# Fitting a Nanobody to a Helical Patch on a DUF6378 Protein

The target is a DUF6378 domain-containing protein from *Helicobacter pullorum*, and the site is a surface built from helices. It poses a mixed chemical problem. F26, W27, V30, I51, M52 and M55 offer greasy surface that a binder would have to cover with greasy side chains of its own. Among and around them sit groups that prefer polar or charged company: E31, Q34, K35, N41, Y44, K47 and T48. A binder has to serve both kinds of neighbor without putting the wrong one in the wrong place.

The binder is a nanobody, a single antibody domain that reaches its target mainly through three loops, CDR1, CDR2 and CDR3. Its residues are numbered sequentially along the chain, not by an antibody scheme. All the structures and binding outcomes here come from computation, not from experiment, so whether any of these designs really binds is unknown.

Target sequence: MNNEVKEILEQRGESYGDFNAVSGDFWRMVEIIQKGDAWGNLDYNAKTALIMVTMKLARIINGGLQKDSLLDIQGYIELILKNSVDIKEAK

Starting binder sequence: QVQLQESGGGLVQAGGSLRLSCAASGSLSNIISMDWDRQAPGKQRELVATITYSGYTHYADSVKGRFTISRDNAKNTVYLQMNSLKPEDTAVYYCNAWEFNERFDAVIYWGQGTQVTVSS

Predicted complex (target, then binder):
Amino acid sequence: MNNEVKEILEQRGESYGDFNAVSGDFWRMVEIIQKGDAWGNLDYNAKTALIMVTMKLARIINGGLQKDSLLDIQGYIELILKNSVDIKEAK
Amino acid sequence: QVQLQESGGGLVQAGGSLRLSCAASGSLSNIISMDWDRQAPGKQRELVATITYSGYTHYADSVKGRFTISRDNAKNTVYLQMNSLKPEDTAVYYCNAWEFNERFDAVIYWGQGTQVTVSS
Repeated sequence: MNNEVKEILEQRGESYGDFNAVSGDFWRMVEIIQKGDAWGNLDYNAKTALIMVTMKLARIINGGLQKDSLLDIQGYIELILKNSVDIKEAK
Repeated sequence: QVQLQESGGGLVQAGGSLRLSCAASGSLSNIISMDWDRQAPGKQRELVATITYSGYTHYADSVKGRFTISRDNAKNTVYLQMNSLKPEDTAVYYCNAWEFNERFDAVIYWGQGTQVTVSS
């Protein structure tokens, strides 16, 4: 990330939380989920939506509950339910 | 935007080896992971191997012990070393990259594919 981009993000830090904290937490969570035994075989719709949910979680834990983050999570869950072929039924 | 170019495919006899390369043109500053998928005629595309930004690797059961994924970050290139090839490995092999960009989005880029044909 170059210095100009870094400065812009720092100026906007209040809107998104501290970019470094959000980004760091996101990458730590991504590492955890990617090591899950089932992760590699999830379909790409599910993987993409879960990565985006992880990003929204990183924003929430650093910037608090924001309605748009909650609505985005809901939207990604609905996309999984609509499009994924890997969903297991509970007994 | 990022473009991925696969190379190294070809015709090989069973038991042989090939090394596939996937070079990225453009900036991949925030890689979540890079994967190899394959698609045989009449079959669905399936994951072959993945390598995460931290270097953790995952393999489909059908290729474990025979294929190795690796990455050269200086060249923005991922490799798939394929040993002990079987006719069942015949497919078009696709590279993809998952990037987390400056706008807080995860984006998937796909290559065009390289044909691997394993003759008996």

Each mutant is compared with the running best, which at first is the starting design.

## Loop positions 33, 54, 56 and 106

The first mutant carries two changes, S33Q in CDR1 and S54E in CDR2. Both swap a small polar serine for something longer, and S54E adds a negative charge. The model settles on no reliable pose for the starting design, so what the two serines touch cannot be said. The mutant is less likely to bind, by the model, and the starting design stays the running best. The mutant has no reliable pose either, so the contacts offer no explanation.

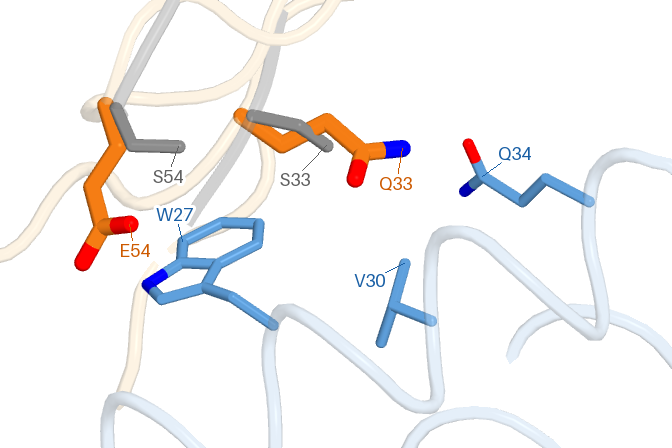
S33Q and S54E near target residues W27, V30 and Q34, with the old side chains in gray, the new ones in orange and the target's residues in blue. Throughout, dashed lines are the polar contacts of just the one model drawn; the text counts only contacts that most of the models share.

The second mutant combines Y56Q in CDR2 with A106L in CDR3. One change removes an aromatic ring, and the other enlarges a small hydrophobic residue. The old contacts are again unknown. This pair is expected to hurt, and neither change is kept. With no dependable pose before or after, the cause stays open.

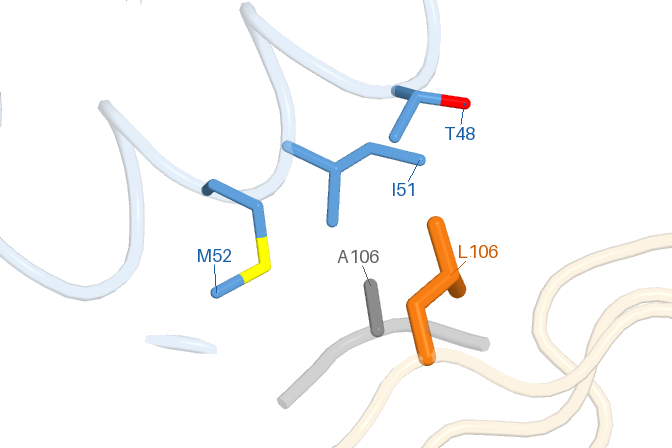
A106L near target residues T48, I51 and M52.

## The greasy patch around W27 and I51

The next mutant changes I32L in CDR1 and A106V in CDR3, again starting from a design whose contacts are unresolved. The first change only moves a branch point in the side chain, while the second adds modest hydrophobic bulk. By the score, this mutant is superior to the starting design, and both changes are carried forward.

A trustworthy pose now appears. The binder's L32 lies against the target's W27, V30 and I51, and its backbone hydrogen-bonds to Q34. V106 rests on T48 and I51. A plausible reason is that both side chains are hydrophobic and meet a largely hydrophobic patch, though the pair does not show which one matters more.

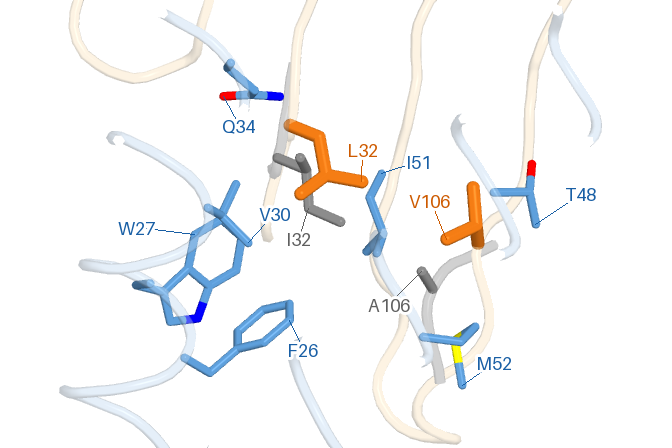
I32L and A106V near target residues F26, W27, V30, Q34, T48, I51 and M52.

The following mutant brings L32R together with W98Y in CDR3. L32 has the contacts just described, and W98 sits against the target's Y44 and K47. The outcome is a large predicted loss, so L32 and W98 both stay. The reliable pose disappears, which leaves no new contacts to read. Placing arginine's positive charge where leucine met greasy residues is a likely part of the trouble, but W98Y came along with it and its share is unknown.

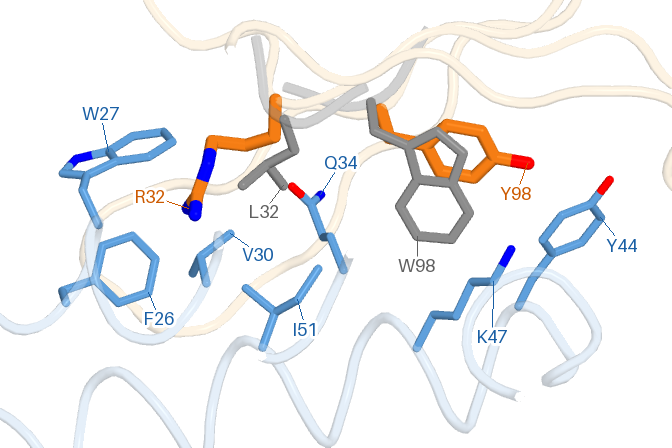
W98Y and L32R, with the mutant laid onto the earlier design's pose, near target residues F26, W27, V30, Q34, Y44, K47 and I51.

## The Y44 and K47 side

W98 is now changed alone, to methionine. W98M trades a wide, rigid aromatic system for a slimmer, flexible chain at a spot facing Y44 and K47. The model rates this mutant far more likely to bind, and M98 joins the running best.

M98 still touches both Y44 and K47, so the difference shows up around it. The binder's D35 now lies against Y44, N96 hydrogen-bonds to Y44, and V106 reaches M52, while F100 gives up its contact with I51. Perhaps the slimmer side chain lets its neighbors settle closer to Y44.

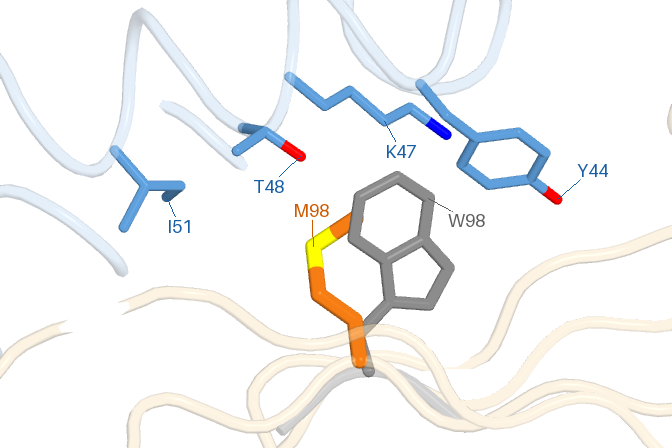
W98M near target residues Y44, K47, T48 and I51.

## F26, W27, M55 and the middle of CDR3

F100, in CDR3, covers the target's F26, W27 and M55. The change F100K puts a positively charged chain there. It is expected to hurt badly, and F100 stays. Strikingly, K100 touches the same three residues. Elsewhere D35 gains a salt bridge with K47 and D105 meets M52, while the side chain of H58 loses a hydrogen bond to the backbone of Q34. The likely cost is in the chemistry: a charged group is poorly suited to hydrophobic surroundings, even when it reaches them.

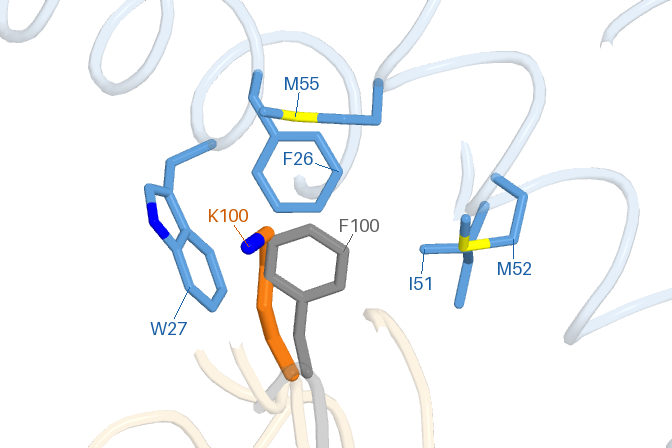
F100K near target residues F26, W27, I51, M52 and M55.

Next comes N96I, also in CDR3. N96 hydrogen-bonds to the target's Y44, and isoleucine cannot do that through its side chain. By the score, this mutant is level with the running best, and N96 is retained. I96 rests against Y44 instead, so hydrophobic contact may make up for the lost hydrogen bond. In CDR2, Y53 also loses a side-chain hydrogen bond to the backbone of W27.

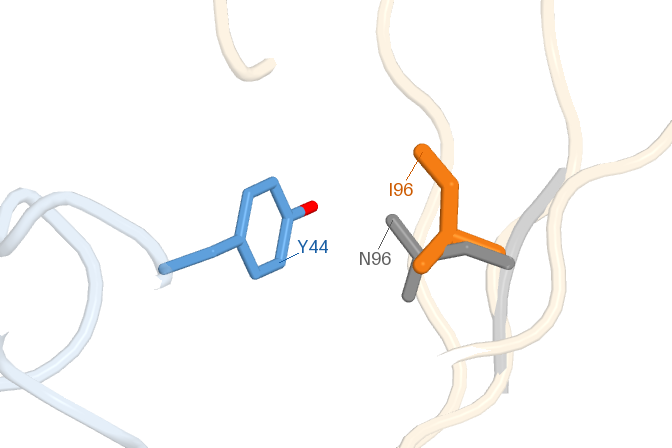
N96I, with the old binder laid onto the new pose, near target residue Y44.

Back at position 100, F100M replaces the ring that meets F26, W27 and M55 with a flexible hydrophobic chain. The model sees essentially no difference, and F100 remains. M100 keeps only the contact with F26, while L32 newly reaches F26 and D35 no longer lies against Y44. Both versions are hydrophobic, which may be why this swap is tolerated where lysine was not.

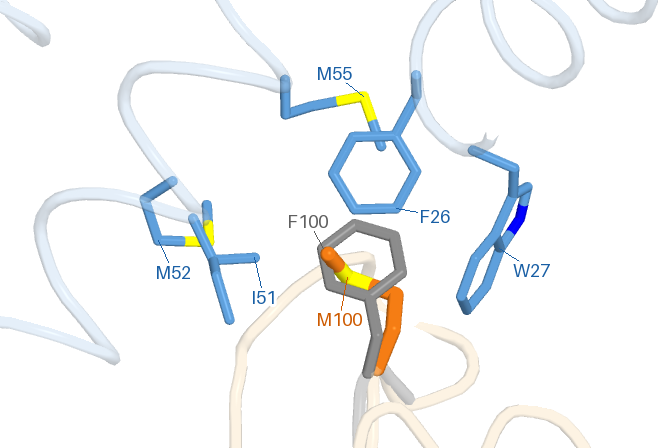
F100M near target residues F26, W27, I51, M52 and M55.

## Polar neighbors: Q34, Y44 and K47

The next mutant pairs S33D in CDR1 with T52S in CDR2. S33 only grazes the target's Q34, while T52 sits firmly against it. Aspartate brings a negative charge within possible reach of K47, which looks inviting on paper. Yet the pair is far less likely to bind, by the model, and is set aside.

D33 does form a salt bridge with K47 and hydrogen bonds to Q34 and W39, and S52 still touches Q34. F100 also gains I51. Against that, D37 loses both its hydrogen bond to Y44 and its packing there, and H58 loses its hydrogen bond to the Q34 backbone. The new polar contacts probably do not repay that disruption, though the two changes cannot be judged separately.

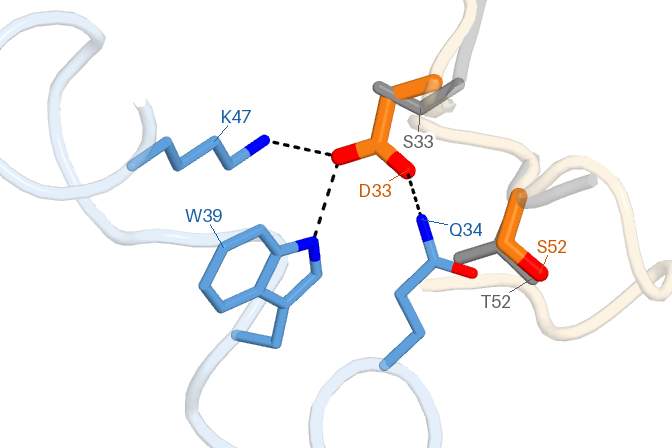
S33D and T52S, with the old binder laid onto the new pose, near target residues Q34, W39 and K47.

N96R returns to the asparagine that hydrogen-bonds to Y44, this time with a long, positively charged side chain. This change is expected to do serious harm, and N96 stays. R96 merely brushes Y44. D35 loses its hydrogen bond and its packing there, and D37 loses its packing too. Arginine's size and charge may be too much for this spot, where isoleucine was accepted.

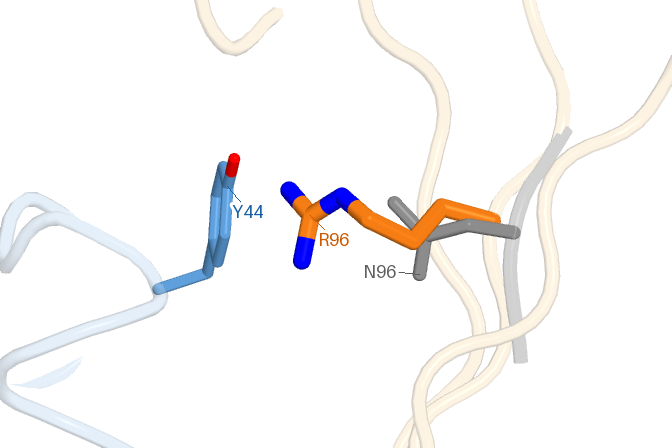
N96R near target residue Y44.

The next mutant joins S33V to S54T, two modest increases in size. S33 grazes Q34, and S54 rests against the target's E31. The result is much inferior by the score, and both serines remain. The model no longer finds a dependable pose, so contacts cannot say which change is responsible, or why such small ones weigh so heavily.

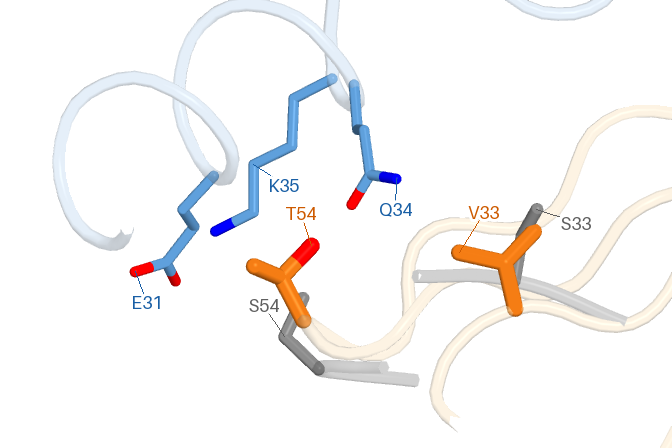
S33V and S54T, with the mutant laid onto the earlier design's pose, near target residues E31, Q34 and K35.

## CDR2 over W27 and K35

Here Y53F in CDR2 arrives with E99V in CDR3. The side chain of Y53 hydrogen-bonds to the backbone of W27 and lies against W27 and E31, whereas E99 has no lasting contact with the target. Losing tyrosine's hydroxyl means giving up that hydrogen bond. The mutant is more likely to bind, by the model, and both changes enter the running best.

F53 now covers W27, V30, E31 and Q34, and I108 gains T48. V99, like E99, makes no lasting contact. A purely hydrophobic ring may suit the ground near W27 and V30 better, but E99V was not tested apart, so the credit is shared.

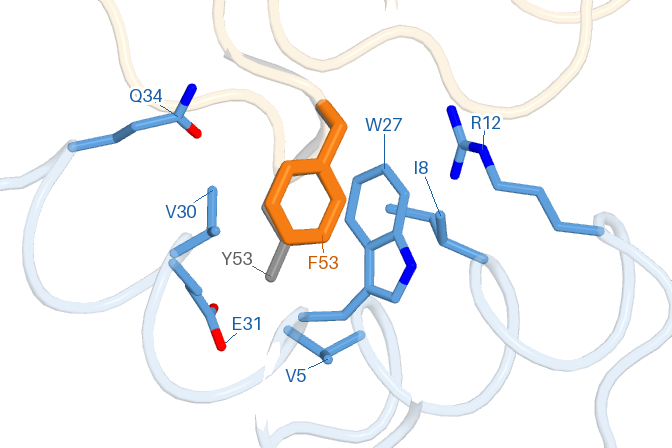
Y53F, with the old binder laid onto the new pose, near target residues V5, I8, R12, W27, V30, E31 and Q34.

Another pair follows: Y56T in CDR2 and R103F in CDR3. Y56 lies along the target's K35, while R103 has no steady partner. The prediction barely moves, and neither change is adopted. The smaller T56 still meets K35, F103 finds no steady partner either, and H58 picks up W39. Keeping the K35 contact may be enough to hold the balance.

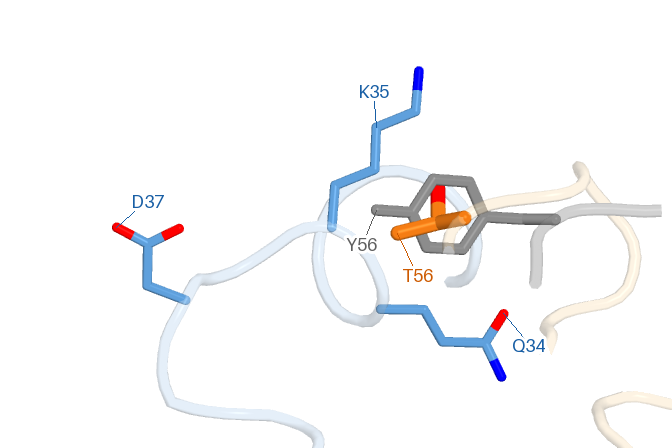
Y56T near target residues Q34, K35 and D37.

## The center and edges of the patch

L32F and V106G come together, at two positions that meet over I51. L32 covers W27, V30 and I51 and makes its backbone hydrogen bond to Q34, while V106 touches T48, I51 and M52. One change adds a ring and the other removes a side chain altogether. Together they are expected to hurt severely, and L32 and V106 stay. The reliable pose is gone. Glycine leaves nothing to cover the greasy surface, a likely contributor, but the effect of L32F cannot be separated from it.

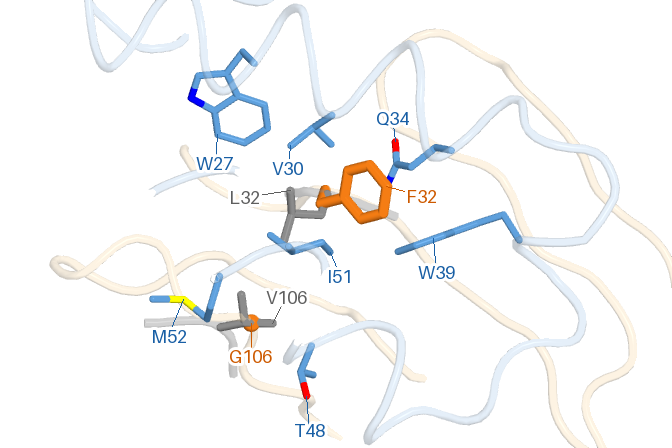
L32F and V106G, with the mutant laid onto the earlier design's pose, near target residues W27, V30, Q34, W39, T48, I51 and M52.

The next mutant makes two polar-to-greasy changes, N30V in CDR1 and Y56L in CDR2. N30 touches the target's W27, and Y56 touches K35. By the model, the pair is far inferior, and it is dropped. Both new side chains keep their old partners, so the direct contacts do not explain the loss. Farther away, N96 now packs against Y44, but L32 and F53 both lose the target's V30, and L47 loses G40.

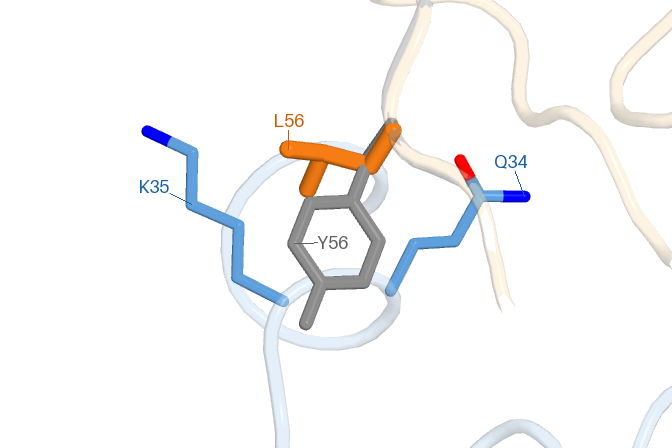
Y56L, with the old binder laid onto the new pose, near target residues Q34 and K35.

F100Y and F104L are tried next, both in CDR3. F100 still meets F26, W27 and M55, and F104 only skims M52. The score hardly distinguishes this mutant from the running best, which stands. Y100 keeps F26 and M55 but not W27, and L104 skims M52 and R59. Tyrosine retains an aromatic ring, which may be why the added hydroxyl is tolerated.

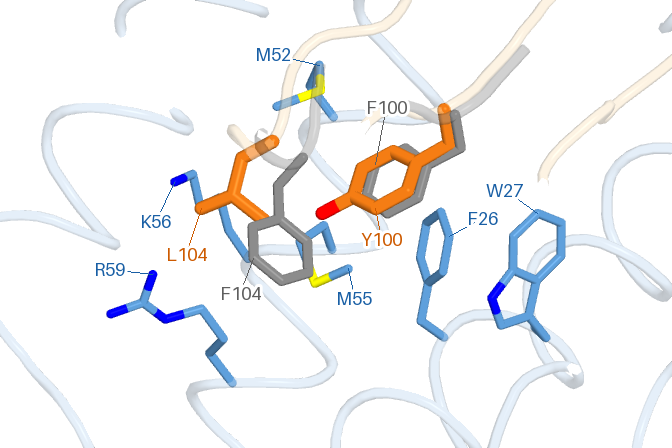
F100Y and F104L near target residues F26, W27, M52, M55, K56 and R59.

Finally, I31V trims a hydrophobic side chain in CDR1 that lightly touches W27. The predicted binding is about even, and I31 is kept. V31 has the same light touch, as might be expected of so small a change at so slight a contact.

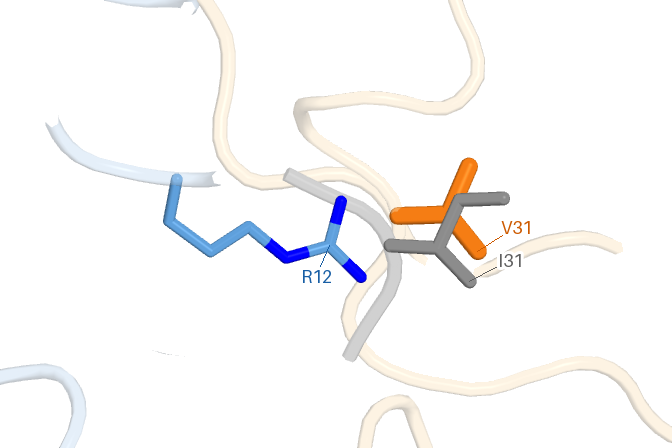
I31V near target residue R12.

The overall best is therefore the running best that carries I32L, A106V, W98M, Y53F and E99V. It is predicted to be far superior to the starting design, with a confident modelled interface.

Final binder sequence: QVQLQESGGGLVQAGGSLRLSCAASGSLSNILSMDWDRQAPGKQRELVATITFSGYTHYADSVKGRFTISRDNAKNTVYLQMNSLKPEDTAVYYCNAMVFNERFDVVIYWGQGTQVTVSS

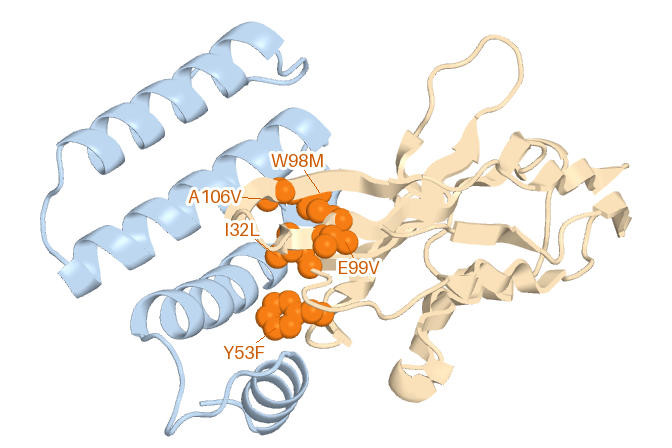
The whole final complex, with the target in pale blue, the binder in pale orange and the side chains that differ from the start as orange spheres.

## What this target wants from a binder

The predictions favor a hydrophobic center. L32, F53, F100 and V106 together cover F26, W27, V30, I51, M52 and M55. Position 100 gives the clearest lesson: phenylalanine and methionine score alike, tyrosine does too alongside F104L, and lysine is strongly disfavored. At 32 and 106, leucine and valine are the favored pair. Arginine or phenylalanine at 32, and leucine or glycine at 106, appeared only in losing pairs, so their separate costs are uncertain. Phenylalanine at 53 looks favorable, with E99V sharing the credit.

Toward Y44 and K47, the predictions favor a slim, flexible M98 over tryptophan. At 96, asparagine or isoleucine serves, but arginine should be avoided. D35 and D37 both hydrogen-bond to Y44 in the final model; neither was changed, but mutants that disturbed their contacts often fared badly.

On the CDR1 and CDR2 rim, caution is the best advice. Every mutant that changed S33 or S54 lost ground, always with a second change present, so keeping these serines small is the safer choice. Position 56 should keep its contact with K35, yet that contact alone does not guarantee a good prediction. Above all, a new salt bridge or hydrogen bond is worth little if it unsettles the contacts around it.